Engineer: The binder covers a patch of strands and loops on a Fusobacterium VOC domain-containing protein, where hydrophobic side chains lie beside charged ones.

The target sequence is: MSIQFKLHHNGCAVKNLEKAIKYYVDVMGYEIYIPPFKFEEENIMVCFLKSPNENVLLELIEGIGDKSPIRKYIKQFNGGVYHSCYQVDDIYKAILYLKKYDFIPLKKKIMENDRYIAKYMLTPDNYLIEFIQVKEGNEL

The starting binder, a nanobody, is: EVQLVESGGGLVQAGGSLGLSCSASGLTVSTYPMGWYRQAPGKQREFVARILSSGSTKYADTVKGRFTISRDNAKNTVYLQMNSLKPEDTAVYYCSSERGIYGDYWGQGTLVTVSS

Co-folded model of the target and the binder:
């Protein structure tokens, strides 16, 4: 097996972040992993939750204003899983591999910060998947 | 606005000890993942230590047993106690708080120089 894909998180578009956090925490037993924060570059509010039983995060995303792609997603689909994120050992090898199977890289270039190297792609069925390579020290 | 301010850096002889502090505003250290990174001249910034809201800690192999991350929730401050310092520990030390894939909040850094 040359490439392993490990589910890292699901990004879920929500209409109201505070209300969504409440029911995931109070009803489903999630715990807050990263409390709500604003990410102005994409006009979103974000919170990461962690299931008590799995090492997979749930990213809750609320759009801010009309410029947010999350607001467009909510208008079209009324909410739901906006994307899934998978961890790979080598993102450049994974992208080359996935292109052979008709995954389509989005126009946005590879994103890199101190924790992750990341790339968005579409499955052949137009499902949005984010791939990340986790830099040393940032494993869950 | 989130602000992280490191202090406590300085010159120390090899084998010595030094304590760093990171004062936070705009976020709560008891609920946000907090960490320390360092960057030596000519090298990439590297992970040193982290502490989660649960109190769970993790350390880079190069500092295990010598460094301890801790926090004081009442002062909204995170600490890095550095013992048995080596010249290889010379770096600018940065406090951080994780935002997942969206990048961290970072402080401005504090310089630690370990002389032989």
């Amino acid at each position: 097996m040359s490439i392993q894909f490990k589910l890292h998180h699901n990004g879920c578009a929500v209409k109201n972040l505070e209300k969504a956090i409440k029911y995931y925490v109070d009803v489903m037993g999630y715990e807050i992993y990263i409390p709500p924060f604003k990410f102005e570059e994409e006009n979103i509010m974000v919170c990461f939750l962690k299931s008590p039983n799995e090492n997979v995060l749930l990213e809750l995303i609320e759009g801010i204003g009309d410029k947010s792609p999350i607001r467009k997603y909510i208008k079209q689909f009324n909410g739901g899983v906006y994307h899934s994120c998978y961890q790979v050992d080598d993102i450049y090898k994974a992208i080359l591999y996935l292109k052979k199977y008709d995954f389509i890289p989005l126009k946005k270039k590879i994103m890199e910060n101190d924790r992750y190297i990341a790339k968005y792609m579409l499955t052949p069925d137009n499902y949005l998947i984010e791939f990340i390579q986790v830099k040393e020290g940032n494993e869950l | 606005e989130v602000q992280l301010v490191e202090s406590g850096g300085g010159l120390v002889q090899a084998g010595g000890s030094l304590g760093l502090s990171c004062s936070a505003s705009g976020l709560t250290v008891s609920t946000y993942p907090m960490g320390w990174y360092r960057q030596a001249p000519g090298k990439q910034r590297e992970f040193v230590a982290r502490i989660l809201s649960s109190g769970s800690t993790k350390y880079a192999d190069t500092v295990k047993g010598r460094f301890t991350i801790s926090r004081d929730n009442a002062k909204n401050t995170v600490y890095l106690q550095m013992n048995s310092l080596k010249p290889e520990d010379t770096a600018v030390y940065y406090c951080s708080s994780e935002r997942g894939i969206y990048g961290d909040y970072w402080g401005q850094g504090t310089l630690v120089t370990v002389s032989s």

Analyst: All structures, and all verdicts on binding, are computed rather than measured. Numbering runs sequentially along each chain, without an antibody scheme. Each step is compared with the reference, the best design so far.

Engineer: Is D104Y, in the binder's CDR3 loop, an upgrade?

Analyst: No, more of a predicted sidegrade, so the reference stays. Aspartate forms a salt bridge with target R115, while tyrosine lies against target D114 and R115 and hydrogen-bonds to both. The trade appears even.

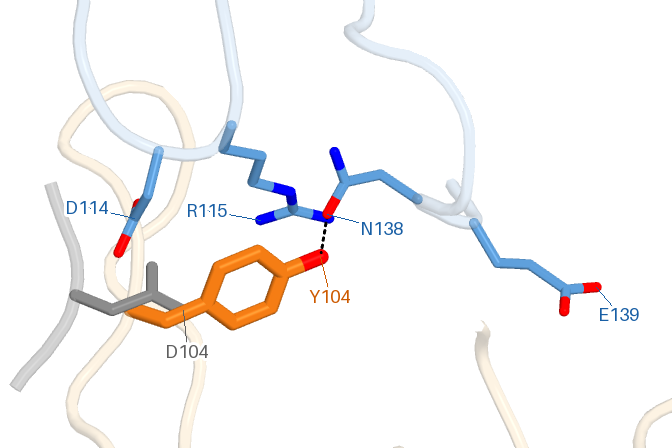
D104Y near target D114 and R115, with the old side chain gray, the new one orange and target residues blue. These views use one predicted model apiece and draw its polar contacts as dashes; only those that persist from model to model count as bonds in the text.

Engineer: Is P33W+R99L, in CDR1 and CDR3, harmful or helpful to the complex?

Analyst: Very harmful, as modelled. In the reference, P33 touches target I34 and R99 touches target F37. The variant cannot be placed reliably, and neither substitution can be blamed alone.

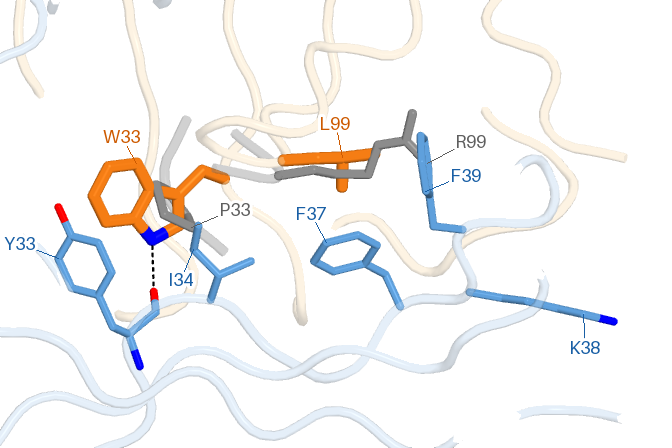
P33W+R99L with target Y33, I34, F37 and F39.

Engineer: True or false: the CDR3 variant Y102M binds less tightly than the reference does.

Analyst: True, it is predicted to bind far less tightly. Y102 nestles among target F37, F39, I44, V46 and F48, and hydrogen-bonds to target E59. The variant's placement is uncertain, but methionine lacks both the ring and the hydroxyl that seem to suit this hydrophobic pocket and its acidic residue.

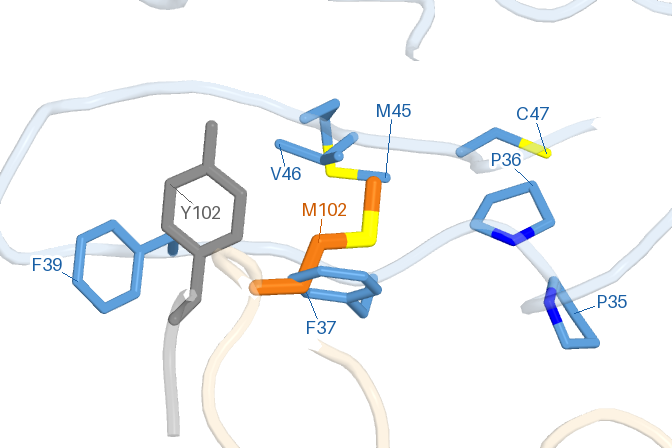
Y102M laid onto the earlier design's pose, with target F37, F39 and V46.

Engineer: Does K58Y+G100V, in CDR2 and CDR3, weaken the interaction?

Analyst: Yes, it greatly weakens the computed interaction. K58 only grazes target G137 and E139, and G100 brushes target residues including I34, F48 and Y116. No dependable pose emerges, and those light contacts don't explain the loss.

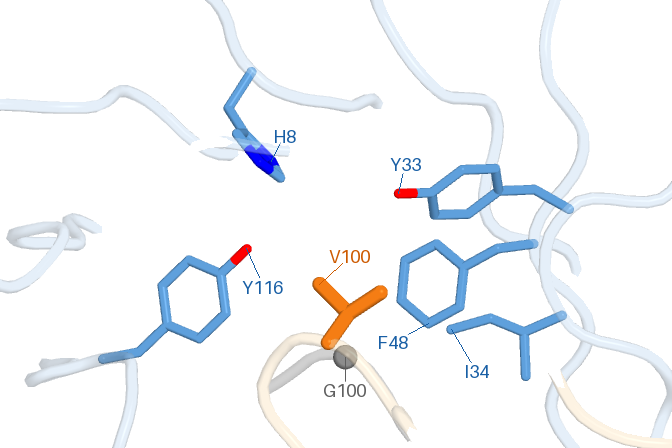
G100V with target I34, F48 and Y116.

Engineer: Is the CDR1 variant Y32E predicted to be the better binder?

Analyst: No, predicted far worse. Y32 rests on target I34 and P35 and hydrogen-bonds to the backbone of target P36. Glutamate cannot donate a hydrogen bond to a backbone carbonyl, which may matter here, though the variant's position is unresolved.

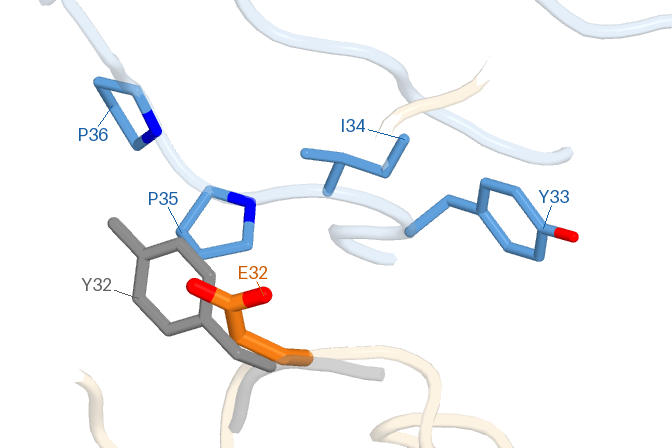
Y32E with target Y33, I34, P35 and P36.

Engineer: Is R99Y+G100T, both in CDR3, an upgrade?

Analyst: No, a predicted downgrade. It replaces the arginine lying against target F37 and puts a branched side chain on a flexible glycine position. That might strain the loop, but there is no trustworthy pose to show it.

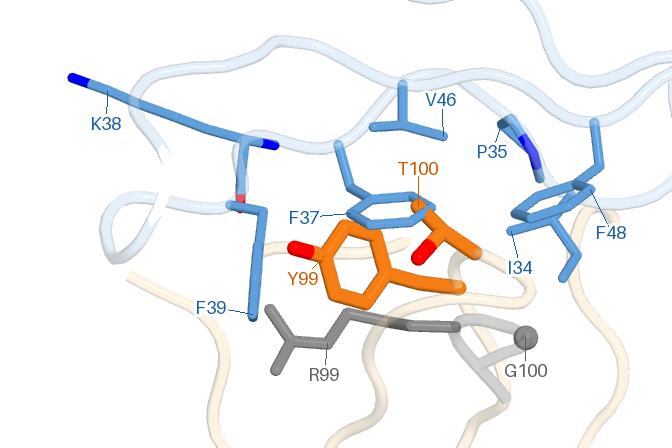
R99Y+G100T laid onto the earlier design's pose, with target I34, F37 and F48.

Engineer: Is Y32K harmful or helpful to the complex?

Analyst: Helpful, by prediction, and it becomes the reference. Lysine leaves tyrosine's contacts to lie along target Y33 and hydrogen-bond to its backbone. The binder shifts, bringing its V2 and L27 onto target P35 and moving its P33 from target I34 to E139. Lysine, like tyrosine and unlike glutamate, can donate a hydrogen bond, which may suit this stretch of backbone.

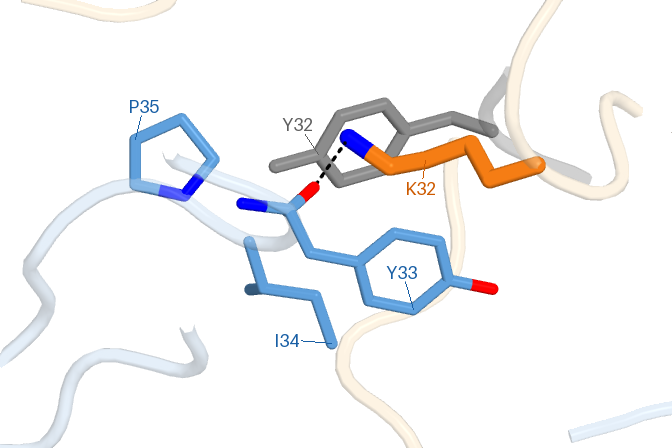
Y32K with target Y33, I34 and P35, the old binder laid onto the new pose.

Engineer: True or false: the CDR3 variant D104Y+Y105M binds less tightly than the reference does.

Analyst: False; it is expected to bind more tightly, and both substitutions carry forward. Position 104 trades its salt bridge with target R115 for hydrogen bonds to target D114 and R115. Y105 touches target P35 and F37, whereas M105 finds no lasting partner. The backbone of binder G100 gains hydrogen bonds to target N113 and R115. D104Y alone is neutral in the starting design, but the pose has since shifted, so the credit stays with the pair.

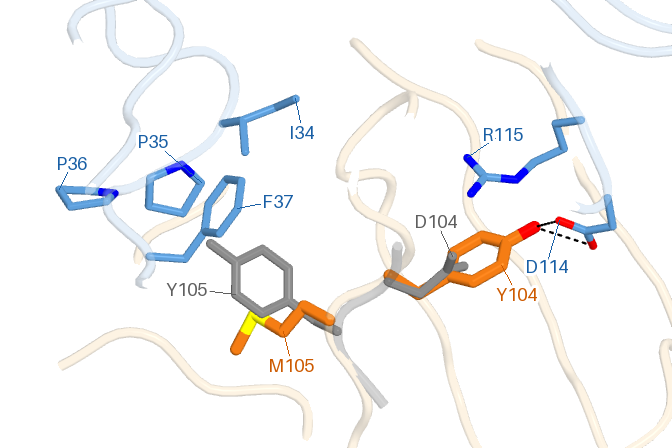
D104Y+Y105M with target P35, F37, D114 and R115.

Engineer: Does L52H, in CDR2, weaken the interaction?

Analyst: No, the modelled interaction tightens, giving a new reference. Leucine merely leans on target N138 and E139, while histidine keeps the E139 contact and hydrogen-bonds to target E136. Binder R50 gains a salt bridge to E136 and binder S53 bonds to the backbone of target L140, though CDR1 loses hydrogen bonds to target Y33. A polar side chain probably suits this acidic tail better.

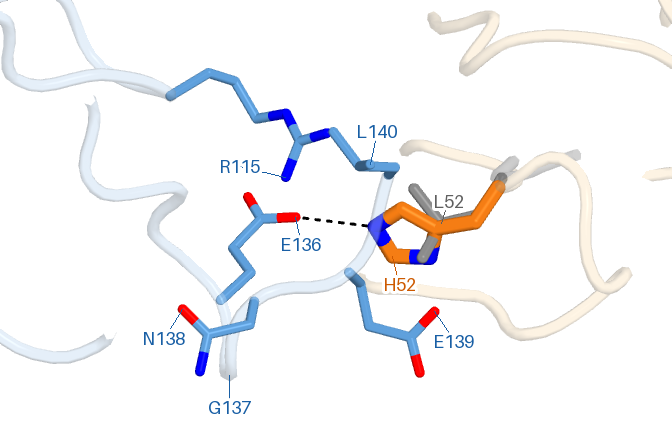
L52H with target E136, N138, E139 and L140.

Engineer: Is the CDR3 variant E98A predicted to be the better binder?

Analyst: No, predicted worse. E98 forms a salt bridge with target R115 and a hydrogen bond with target Y116, and alanine can make neither. The binder shifts and CDR2 loses its new bonds to the tail, suggesting that E98 steadies the pose.

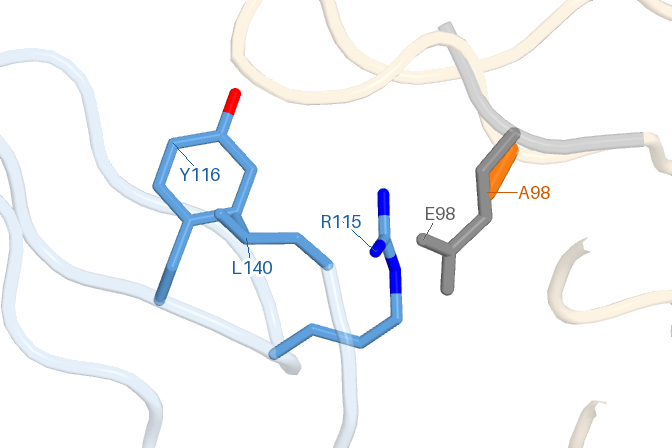
E98A with target R115, Y116 and L140.

Engineer: Is Y104E an upgrade?

Analyst: No, a computed downgrade. Tyrosine touches and hydrogen-bonds to target D114. Glutamate instead puts a negative charge beside that aspartate, which probably repels it.

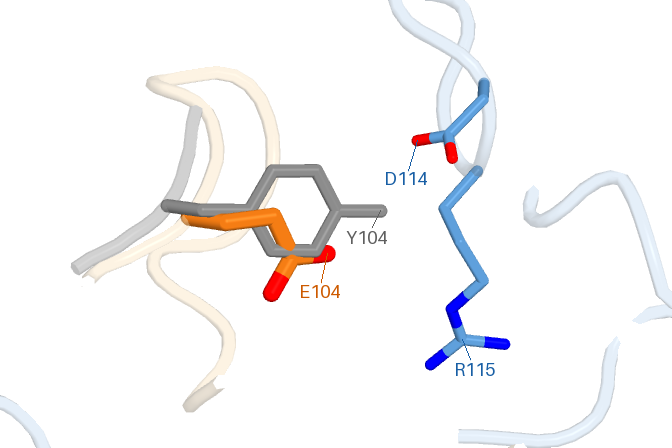
Y104E with target D114 and R115.

Engineer: Is G100M+Y104E harmful or helpful to the complex?

Analyst: Very harmful in the prediction. Methionine keeps glycine's backbone bond to target N113 and adds packing against target H8, Y33, I34, F48 and Y116. But E104 has no stable contact, and binder R50 loses a salt bridge to target D114. The drop exceeds that for Y104E alone, so methionine seems to add a cost here despite its contacts.

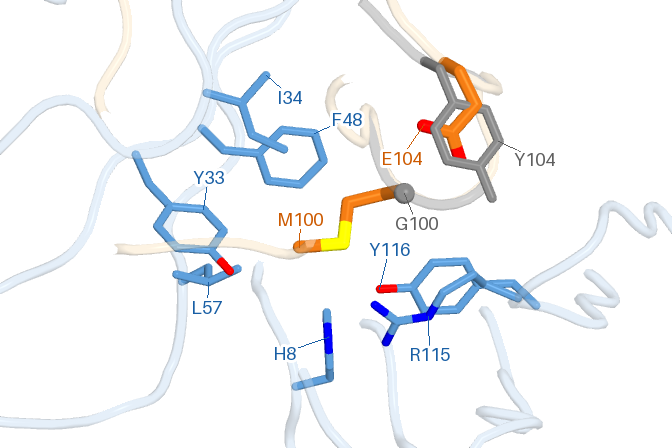
G100M+Y104E with target H8, I34, F48, R115 and Y116.

Engineer: True or false: the K32R+Y104E variant binds less tightly than the reference does.

Analyst: True, far less tightly as modelled. K32 lies against target Y33 and I34, while arginine touches Y33 and bonds to its backbone. E104 again sits near target D114, though it now pairs with target R115. These contacts don't explain why the pair fares worse than Y104E alone.

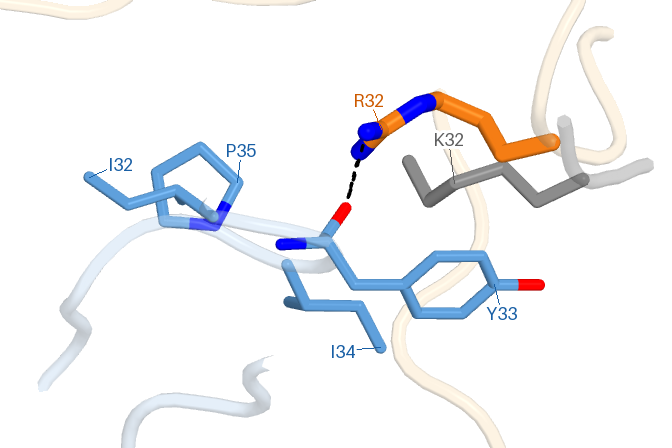
K32R with target I32, Y33, I34 and P35.

Engineer: Does H52K+G100L weaken the interaction?

Analyst: No, predicted binding is essentially unaffected, and the reference stays. Lysine replaces histidine's hydrogen bond with salt bridges to target E136 and E139, but approaches the positive target R115. Leucine keeps the backbone bond to target N113 and meets target I34, F48 and Y116. Gains and costs may cancel, and bulk at position 100 is evidently not always damaging.

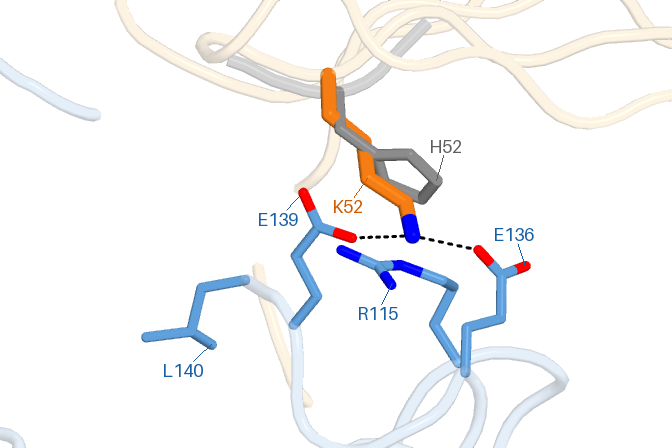
H52K with target R115, E136, E139 and L140.

Engineer: Is the CDR2 variant S56N predicted to be the better binder?

Analyst: No, predicted comparable, so serine stays. Both small polar residues hydrogen-bond to target E139. Asparagine adds some packing there, while binder S53 loses its bond to target L140.

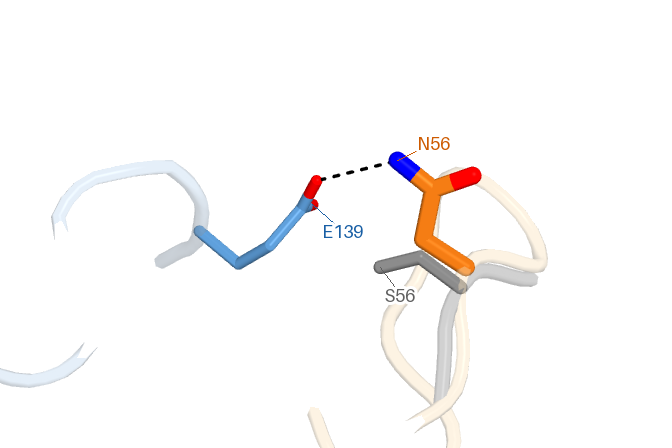
S56N with target E139.

Engineer: Which design is best overall?

Analyst: Y32K+L52H+D104Y+Y105M, which has a confidently modelled interface and is predicted to bind far better than the start.

Its sequence is: EVQLVESGGGLVQAGGSLGLSCSASGLTVSTKPMGWYRQAPGKQREFVARIHSSGSTKYADTVKGRFTISRDNAKNTVYLQMNSLKPEDTAVYYCSSERGIYGYMWGQGTLVTVSS

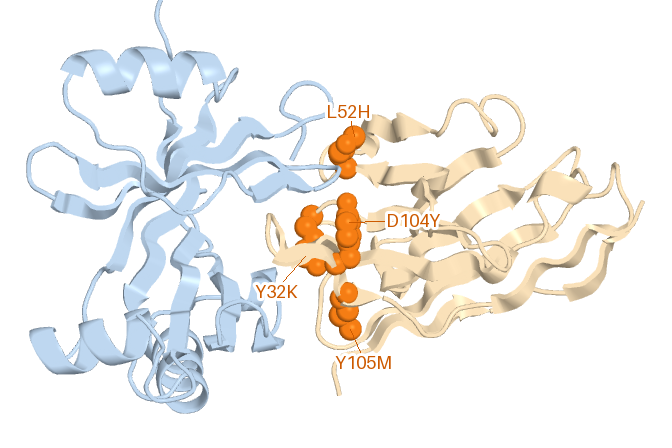
The whole final complex, with the target pale blue, the binder pale orange and the Y32K+L52H+D104Y+Y105M side chains as orange spheres.

Engineer: What does this target want from a binder?

Analyst: The predictions favor an interface carried by CDR3: tyrosine at 102 for the hydrophobic pocket and target E59, glutamate at 98 for target R115 and Y116, and an uncharged hydrogen-bonding residue at 104 for target D114, here tyrosine together with M105. Around that core, they favor lysine at 32 beside target Y33 and histidine at 52 facing the acidic tail. They disfavor glutamate at binder positions 32 and 104, and losing Y102 or E98. Binder P33, K58, R99 and G100 are safest left alone, though that evidence comes only from paired substitutions.